The target is PSP-I, a major seminal plasma glycoprotein from even-toed ungulates. Every structure and effect described here is computed, with no lab measurement behind it.

Target sequence: MKLGSAIPWALLFSTATLISTGWGLDYHACGGRLTDDYGTIFTYKGPKTECVWTLQVDPKYKLLVSIPTLNLTCGKEYVEILEGAPGSKSLGKFCEGLSILNRGSSGMTVKYKRDSGHPASPYEIIFLRDSQG

Starting design: GLKTFEATVVVDGEEKTFTVEFEDGDAVEAFAELLEEALKALGKTLEEQRKIHRFMMEEFHRFLKANQ

Predicted starting complex, target first:
Amino acid sequence: MKLGSAIPWALLFSTATLISTGWGLDYHACGGRLTDDYGTIFTYKGPKTECVWTLQVDPKYKLLVSIPTLNLTCGKEYVEILEGAPGSKSLGKFCEGLSILNRGSSGMTVKYKRDSGHPASPYEIIFLRDSQG
Amino acid sequence: GLKTFEATVVVDGEEKTFTVEFEDGDAVEAFAELLEEALKALGKTLEEQRKIHRFMMEEFHRFLKANQ
């Protein structure tokens, strides 16, 4: 088999190298202003039940907020994504799903909320901005 | 001008190259569609979905930085 003898080692190496050399910052705190071009929001483990992250960028930039998988306890927790500053139009409230992608321009807000007394489920929310508009 | 983003994903020995062309200003929309395509084609488990998603996001970020 022509393909059976070719191990895609170079591709695996490139994949592993890209993962190991990612430039994004990891955010573990509850809320805050996110100014990096690329980063990941991880589960906040502390006592606060509502966290608000704002992604403020130059008006000419495009933003992507993506959630690879989301497995929260529906009815008890959710992530909400807004198109702009806090109080802006909601793009959706999510508690579960695959490949949740939301696009915006110049600003976006990510909120996590849980009921009092309900422990935070794991979540991983990736953000990226394109400086090319 | 048209620009091209390309990424090759390997999951369980299955190799597939995903490519999209776009005009300046359309990169995020084009990438989002390509990411959805890659996840549908190769993401059979939650862990594979997560790995592919993160790899594609990192690759796209690297592409954007190289084209600044």
């Amino acid at each position: 088999m022509k393909l059976g003898s070719a191990i895609p080692w170079a591709l695996l190496f490139s994949t592993a190298t890209l993962i190991s050399t990612g430039w994004g910052l990891d955010y573990h705190a509850c809320g805050g202003r996110l100014t990096d071009d690329y980063g990941t929001i991880f589960t906040y483990k502390g006592p606060k039940t509502e966290c608000v992250w704002t992604l403020q960028v130059d008006p000419k930039y495009k933003l992507l907020v993506s959630i690879p998988t989301l497995n929260l306890t529906c009815g008890k927790e959710y992530v909400e994504i807004l198109e702009g500053a806090p109080g802006s139009k909601s793009l959706g409230k999510f508690c579960e799903g695959l490949s949740i992608l939301n696009r915006g321009s110049s600003g976006m807000t990510v909120k996590y909320k849980r009921d009092s007394g309900h422990p935070a489920s794991p979540y991983e929310i990736i953000f990226l901005r394109d400086s090319q508009g | 001008g048209l620009k091209t983003f390309e990424a090759t994903v390997v999951v369980d020995g299955e190799e597939k190259t995903f490519t999209v062309e776009f005009e300046d200003g359309d990169a995020v929309e084009a990438f989002a569609e390509l990411l959805e395509e890659a996840l549908k084609a190769l993401g059979k488990t939650l862990e594979e979905q997560r790995k592919i998603h993160r790899f594609m996001m990192e690759e796209f970020h690297r592409f954007l930085k190289a084209n600044q």

This 68-residue minibinder rests two helices against a site made largely of strands. From helix 1, Val28 and Phe31 touch the target's Leu64, and Glu29 forms a salt bridge with Arg103. From helix 2, Met57 lies against the target's Tyr38, Leu64, Ile126 and Leu128, while Arg50 and Arg54 pair with its Glu124. Each variant is compared with the parent, the best design so far.

## Variant 1: V10I/H61K

What happens when Val10 in strand 1 becomes isoleucine and His61 in helix 2 becomes lysine?

Prediction: The pair diminishes binding. Position 10 has no lasting target contact, and Lys61 meets the target's Tyr38 as histidine did. The binder shifts, however, losing contacts with Thr69 and Ser131 and the one between its Glu58 and Tyr38. Either mutation could be responsible.

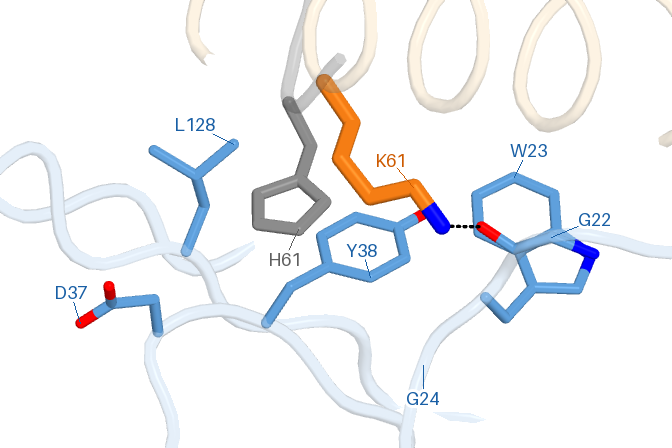
H61K near the target's Asp37, Tyr38 and Leu128, with the old side chain gray, the new one orange and target residues blue. Throughout, dashed lines are the polar contacts of just the one model drawn; the text goes by what most predictions agree on, which may be fewer bonds.

## Variant 2: L46P

How does proline fare in place of Leu46, at the start of helix 2?

Prediction: Affinity increases, and L46P enters the parent. Leucine rests against the target's Thr69, whereas proline only grazes it, so added contact is not the explanation. Proline often suits a helix's first turn and may steady this one.

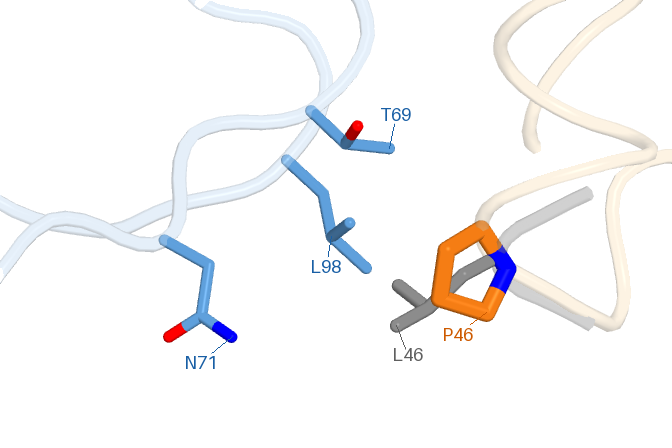
L46P beside the target's Thr69, Asn71 and Leu98.

## Variant 3: M57F

What does an aromatic ring do at Met57, in the middle of helix 2?

Prediction: Binding is essentially unchanged, so methionine stays. Phenylalanine keeps the contacts with the target's Tyr38, Leu64, Ile126 and Leu128 and adds Ser66. Elsewhere, salt bridges to Arg103 and Asp37 appear, while a hydrogen bond to Thr40 and a contact with Asp130 vanish. This largely hydrophobic patch seems to accept either long side chain.

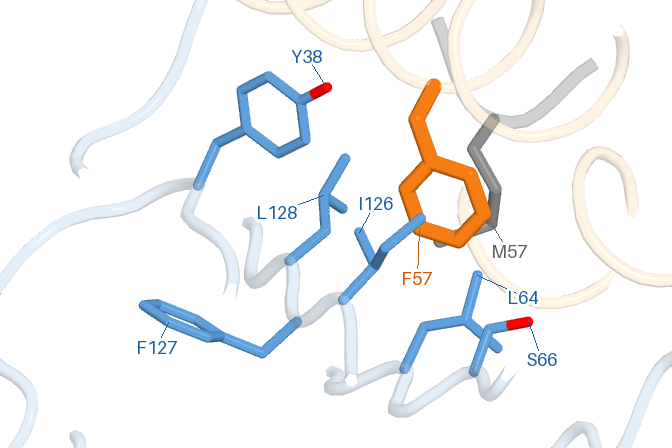
M57F among the target's Tyr38, Leu64, Ser66, Ile126 and Leu128.

## Variant 4: V28L

What follows if Val28 in helix 1 grows by one carbon, to leucine?

Prediction: The variant binds more weakly. Valine touches the target's Lys62 and Asp130, and leucine reaches Leu63 and Leu64 as well. Touching more residues need not mean fitting better, and the longer side chain may crowd this spot.

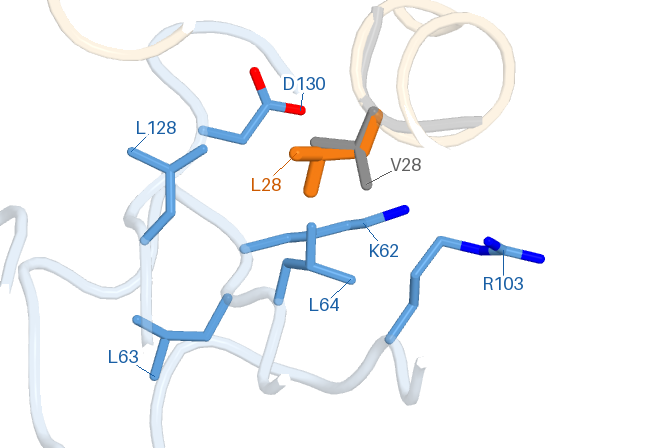
V28L near the target's Lys62, Leu63, Leu64 and Asp130.

## Variant 5: D24P/R62E

What comes of pairing a proline at loop residue Asp24 with a charge reversal at Arg62 in helix 2?

Prediction: Affinity stays about level, and neither mutation is kept. Neither original residue holds the target steadily in this parent. Pro24 stays clear too, and Glu62 only brushes the target's Gly22. The binder shifts and gains contacts with the target's Leu64 and Ser99, to no evident benefit.

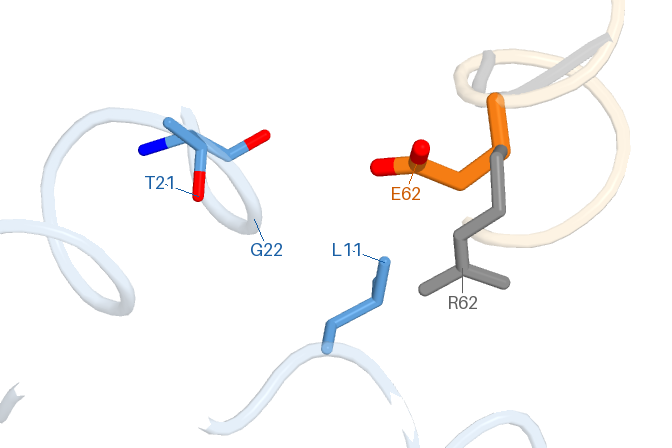
R62E near the target's Thr21 and Gly22.

## Variant 6: K40A

Does trimming Lys40 in helix 1 to alanine make a difference?

Prediction: Binding is improved, and K40A joins L46P in the parent. Neither side chain has a steady target contact, but the binder's His53 now meets the target's Ser99, and Arg54 meets Ile126. Alanine favors helices, so the effect may come indirectly through the binder's shape.

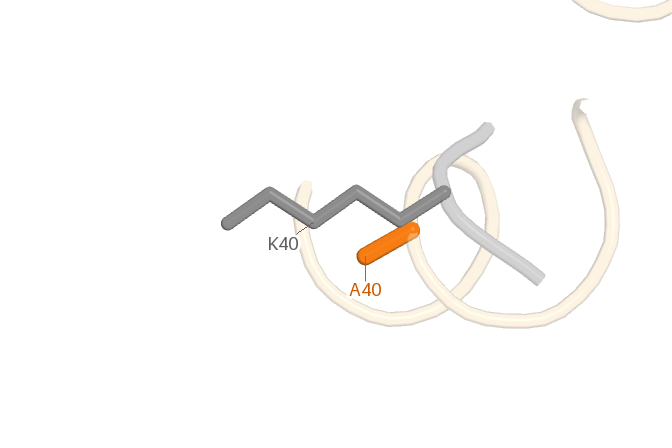
K40A, with no target residue close enough to be drawn.

## Variant 7: A32G/H61W

How does the binder respond to glycine at Ala32 in helix 1 together with tryptophan at His61 in helix 2?

Prediction: It binds far worse. Position 32 skims the target's Leu101 and Arg103 either way, and Trp61 adds Asp37 to the existing Tyr38 contact. Meanwhile, the binder's Leu35 loses hold of Leu101. Glycine may loosen helix 1, or tryptophan may be too bulky, but the two effects cannot be separated.

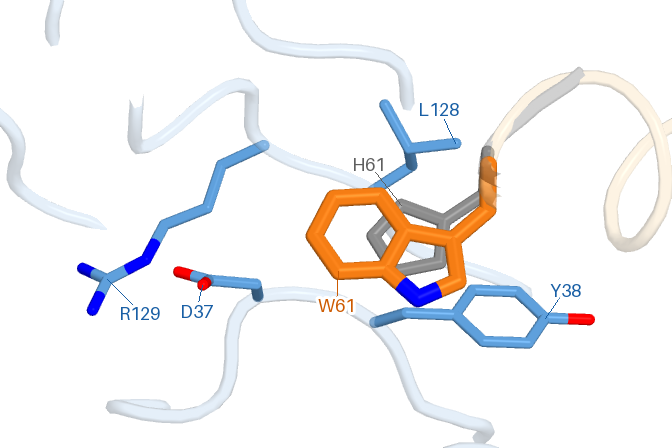
H61W beside the target's Asp37, Tyr38 and Leu128.

## Variant 8: V28L

What does leucine at position 28 do now that the parent carries Ala40?

Prediction: Affinity decreases sharply. Leucine again extends beyond the target's Lys62 and Asp130 to Leu63 and Leu64, and now reaches Arg103. The binder gains hydrogen bonds to Ser131 and Gln132, but across the site Pro46 leaves the target's Leu98 and Gln49 loses its bond to Ser99. The extra bulk may tip the binder away from that edge.

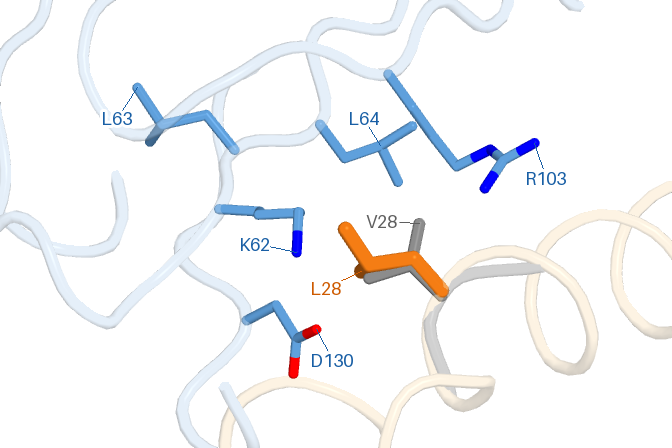
V28L among the target's Lys62, Leu63, Leu64, Arg103 and Asp130.

## Variant 9: R50K

Is lysine interchangeable with Arg50 in helix 2?

Prediction: The swap reduces binding. Both residues lie against the target's Pro68, but only arginine forms the salt bridge with Glu124. Its longer reach and broad guanidinium group probably allow a pairing that positive charge alone does not secure.

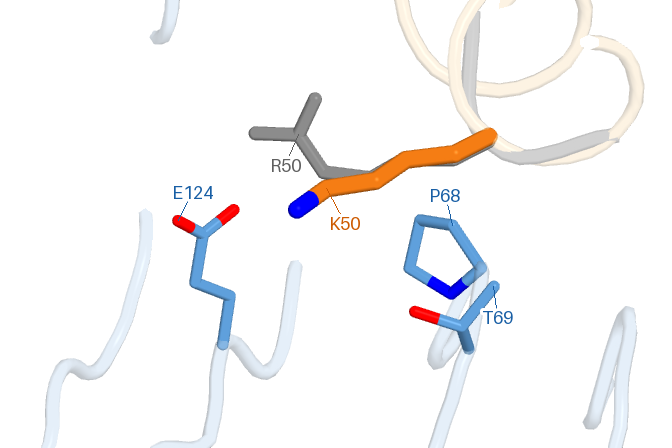
R50K near the target's Pro68, Thr69 and Glu124.

## Variant 10: L39V/Q49N

What results from shortening both Leu39 in helix 1 and Gln49 in helix 2?

Prediction: The variant binds more tightly, and both mutations pass into the parent. Position 39 just brushes the target's Ser99 before and after. Asn49 gives up glutamine's hydrogen bond to Ser99 and sits lightly by Pro68, Leu98 and Ser99. The binder's Pro46 gains contact with Thr69, and Met57 with Ser66. Shorter side chains may let helix 2 settle closer, though neither mutation can be credited alone.

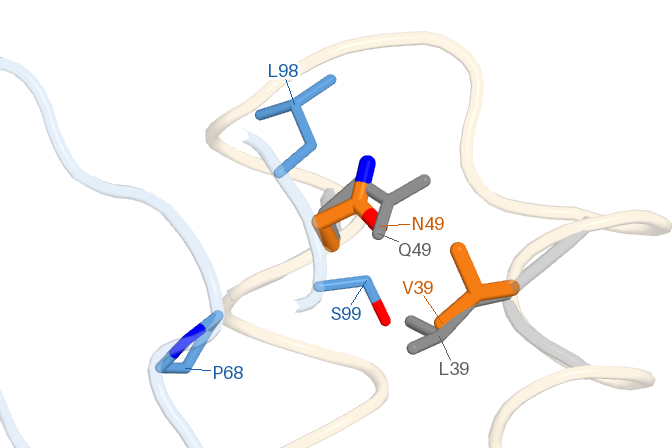
L39V/Q49N near the target's Pro68, Leu98 and Ser99.

## Variant 11: R62E

What does the charge reversal at the binder's Arg62 do by itself?

Prediction: Binding hardly changes, and arginine is retained. Neither side chain engages the target steadily, although the binder shifts and its Arg54 picks up the target's Trp23. Together with variant 5, this suggests that the sign of the charge here matters little.

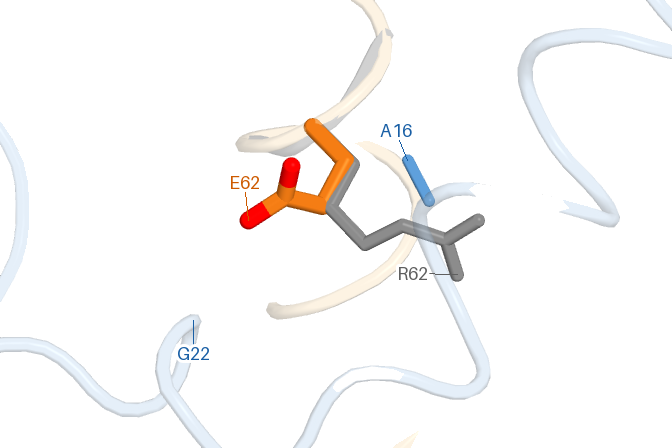
R62E near the target's Ala16 and Gly22.

## Variant 12: L64V

What if the binder's Leu64, late in helix 2, becomes valine?

Prediction: Affinity decreases. Both side chains touch the target's Asp130, and the binder's Arg62 even gains a contact with Trp23, so the contacts do not explain the loss. Valine branches close to the backbone and may suit the helix less well.

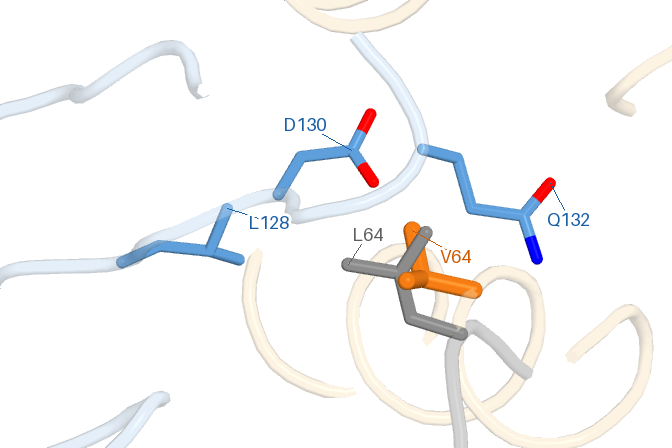
L64V beside the target's Leu128, Asp130 and Gln132.

## Variant 13: F55M

How does flexible methionine compare with the ring of Phe55 in helix 2?

Prediction: Binding is greatly reduced. Neither residue has a steady target contact, yet the binder moves. Its Val28 leaves the target's Lys62, Pro46 leaves Thr69, and Arg54 loses its hydrogen bond to Thr40. Such scattered losses suggest that the ring helps hold the binder in the shape the site needs.

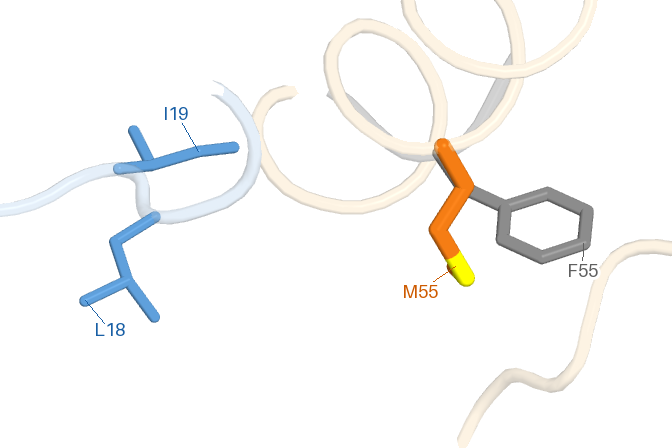
F55M with the target's Leu18 and Ile19.

## Variant 14: M57V

What happens when Met57 is exchanged for compact valine?

Prediction: This mutation diminishes binding. Valine still touches the target's Tyr38, Ile126 and Leu128 but falls short of Leu64 and Ser66, and the binder's Arg54 no longer rests against Thr40. Since phenylalanine is tolerated here, the position seems to need enough length to span the patch.

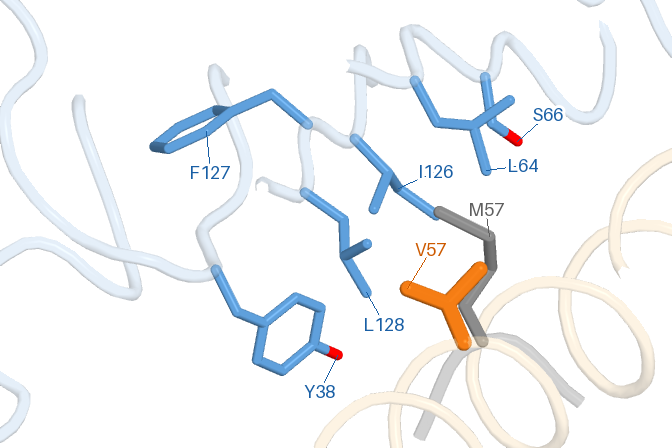
M57V among the target's Tyr38, Leu64, Ser66, Ile126 and Leu128.

## Variant 15: D12E

Does lengthening Asp12, in a binder loop, to glutamate matter?

Prediction: Affinity is much the same, and the parent stands. The charge is preserved, and neither residue has a lasting contact with the target. The binder's Arg54 stops resting against the target's Thr40, apparently at little cost.

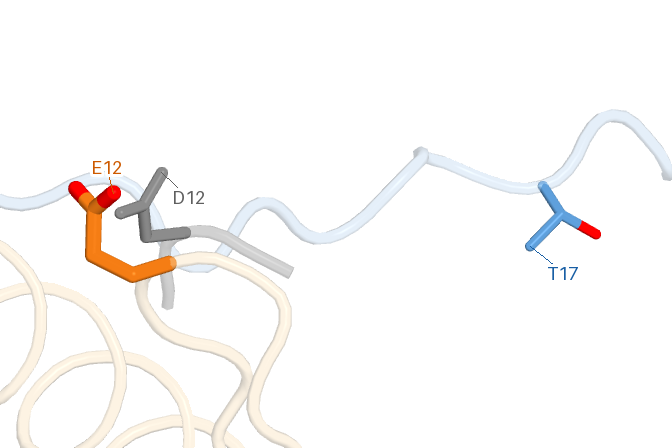
D12E near the target's Thr17.

## Variant 16: E6T/D24P

What is the effect of threonine at Glu6 in strand 1, combined with proline at Asp24?

Prediction: The variant binds about as well as the parent and is not carried forward. Position 6 stays out of contact, and Pro24 just reaches the target's Gly133, which aspartate does not. The binder's Arg54 again eases off Thr40. Both mutated positions appear peripheral.

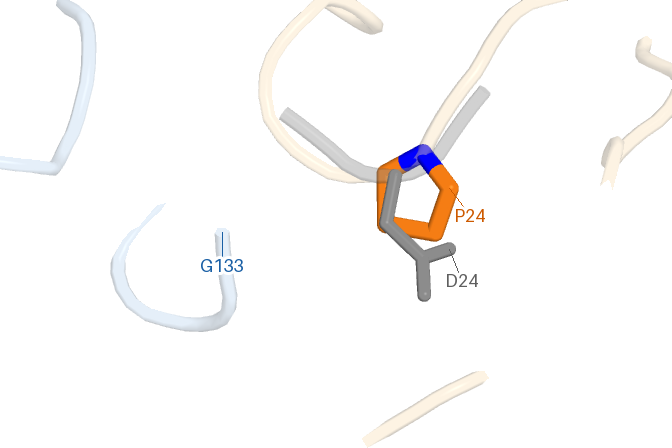
D24P beside the target's Gly133.

## Variant 17: I52V

What follows from removing one methyl group from Ile52 in helix 2?

Prediction: The variant binds worse. Neither isoleucine nor valine holds the target directly, but the binder shifts, parting its Pro46 from the target's Thr69 and its Arg54 from Thr40. Isoleucine may supply internal packing that keeps helix 2 in position.

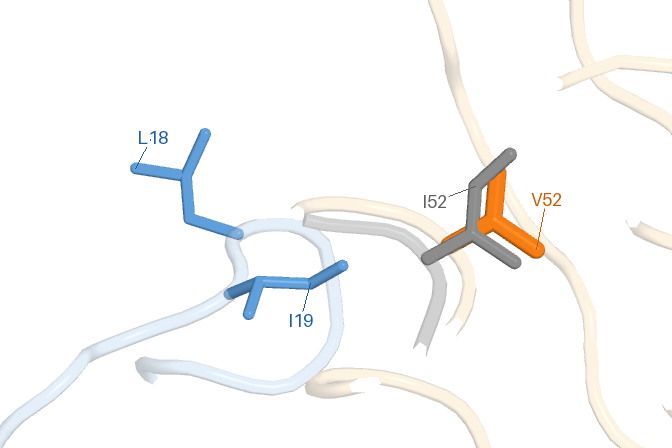
I52V with the target's Leu18 and Ile19.

## The final design

The best design is variant 10, which carries L39V/K40A/L46P/Q49N. It is predicted to bind far better than the starting design, and its interface is modelled with confidence.

Final sequence: GLKTFEATVVVDGEEKTFTVEFEDGDAVEAFAELLEEAVAALGKTPEENRKIHRFMMEEFHRFLKANQ

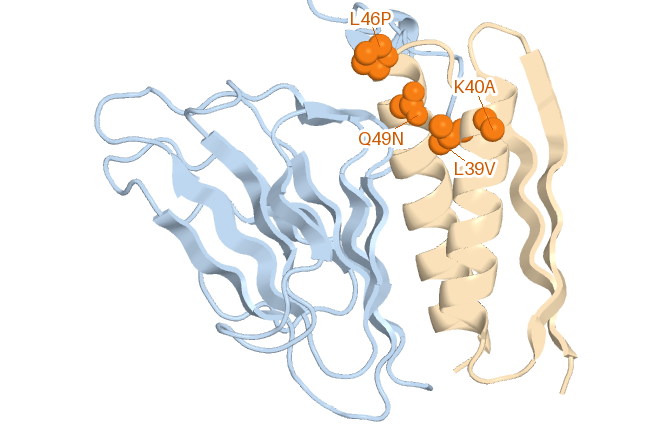
The final complex, with the target pale blue, the binder pale orange and the side chains that differ from the start as orange spheres.

## What this target wants

At the center, the predictions favor a long hydrophobic side chain at binder position 57, methionine or phenylalanine, spanning the target's Tyr38, Leu64, Ile126 and Leu128. The binder's Phe31, Phe60 and His61 cover the same patch.

Polar contacts surround it in the final model. The binder's Glu29 and Glu36 pair with the target's Arg103, His53 hydrogen-bonds to Ser66 and Ser99, and Arg54 engages Thr40 and Glu124, though none of these positions is varied. Arginine is favored over lysine at binder position 50, even if it is not a steady contact in the final model.

Toward the edges, the predictions favor compact binder residues: valine at 28, alanine at 40, proline at 46, and Val39 with Asn49 as a pair. They also favor keeping Ile52 and Phe55, which probably support the binder's shape, and the binder's Leu64. They argue against leucine at 28, valine at 52, 57 or 64, methionine at 55, and the combinations V10I/H61K and A32G/H61W.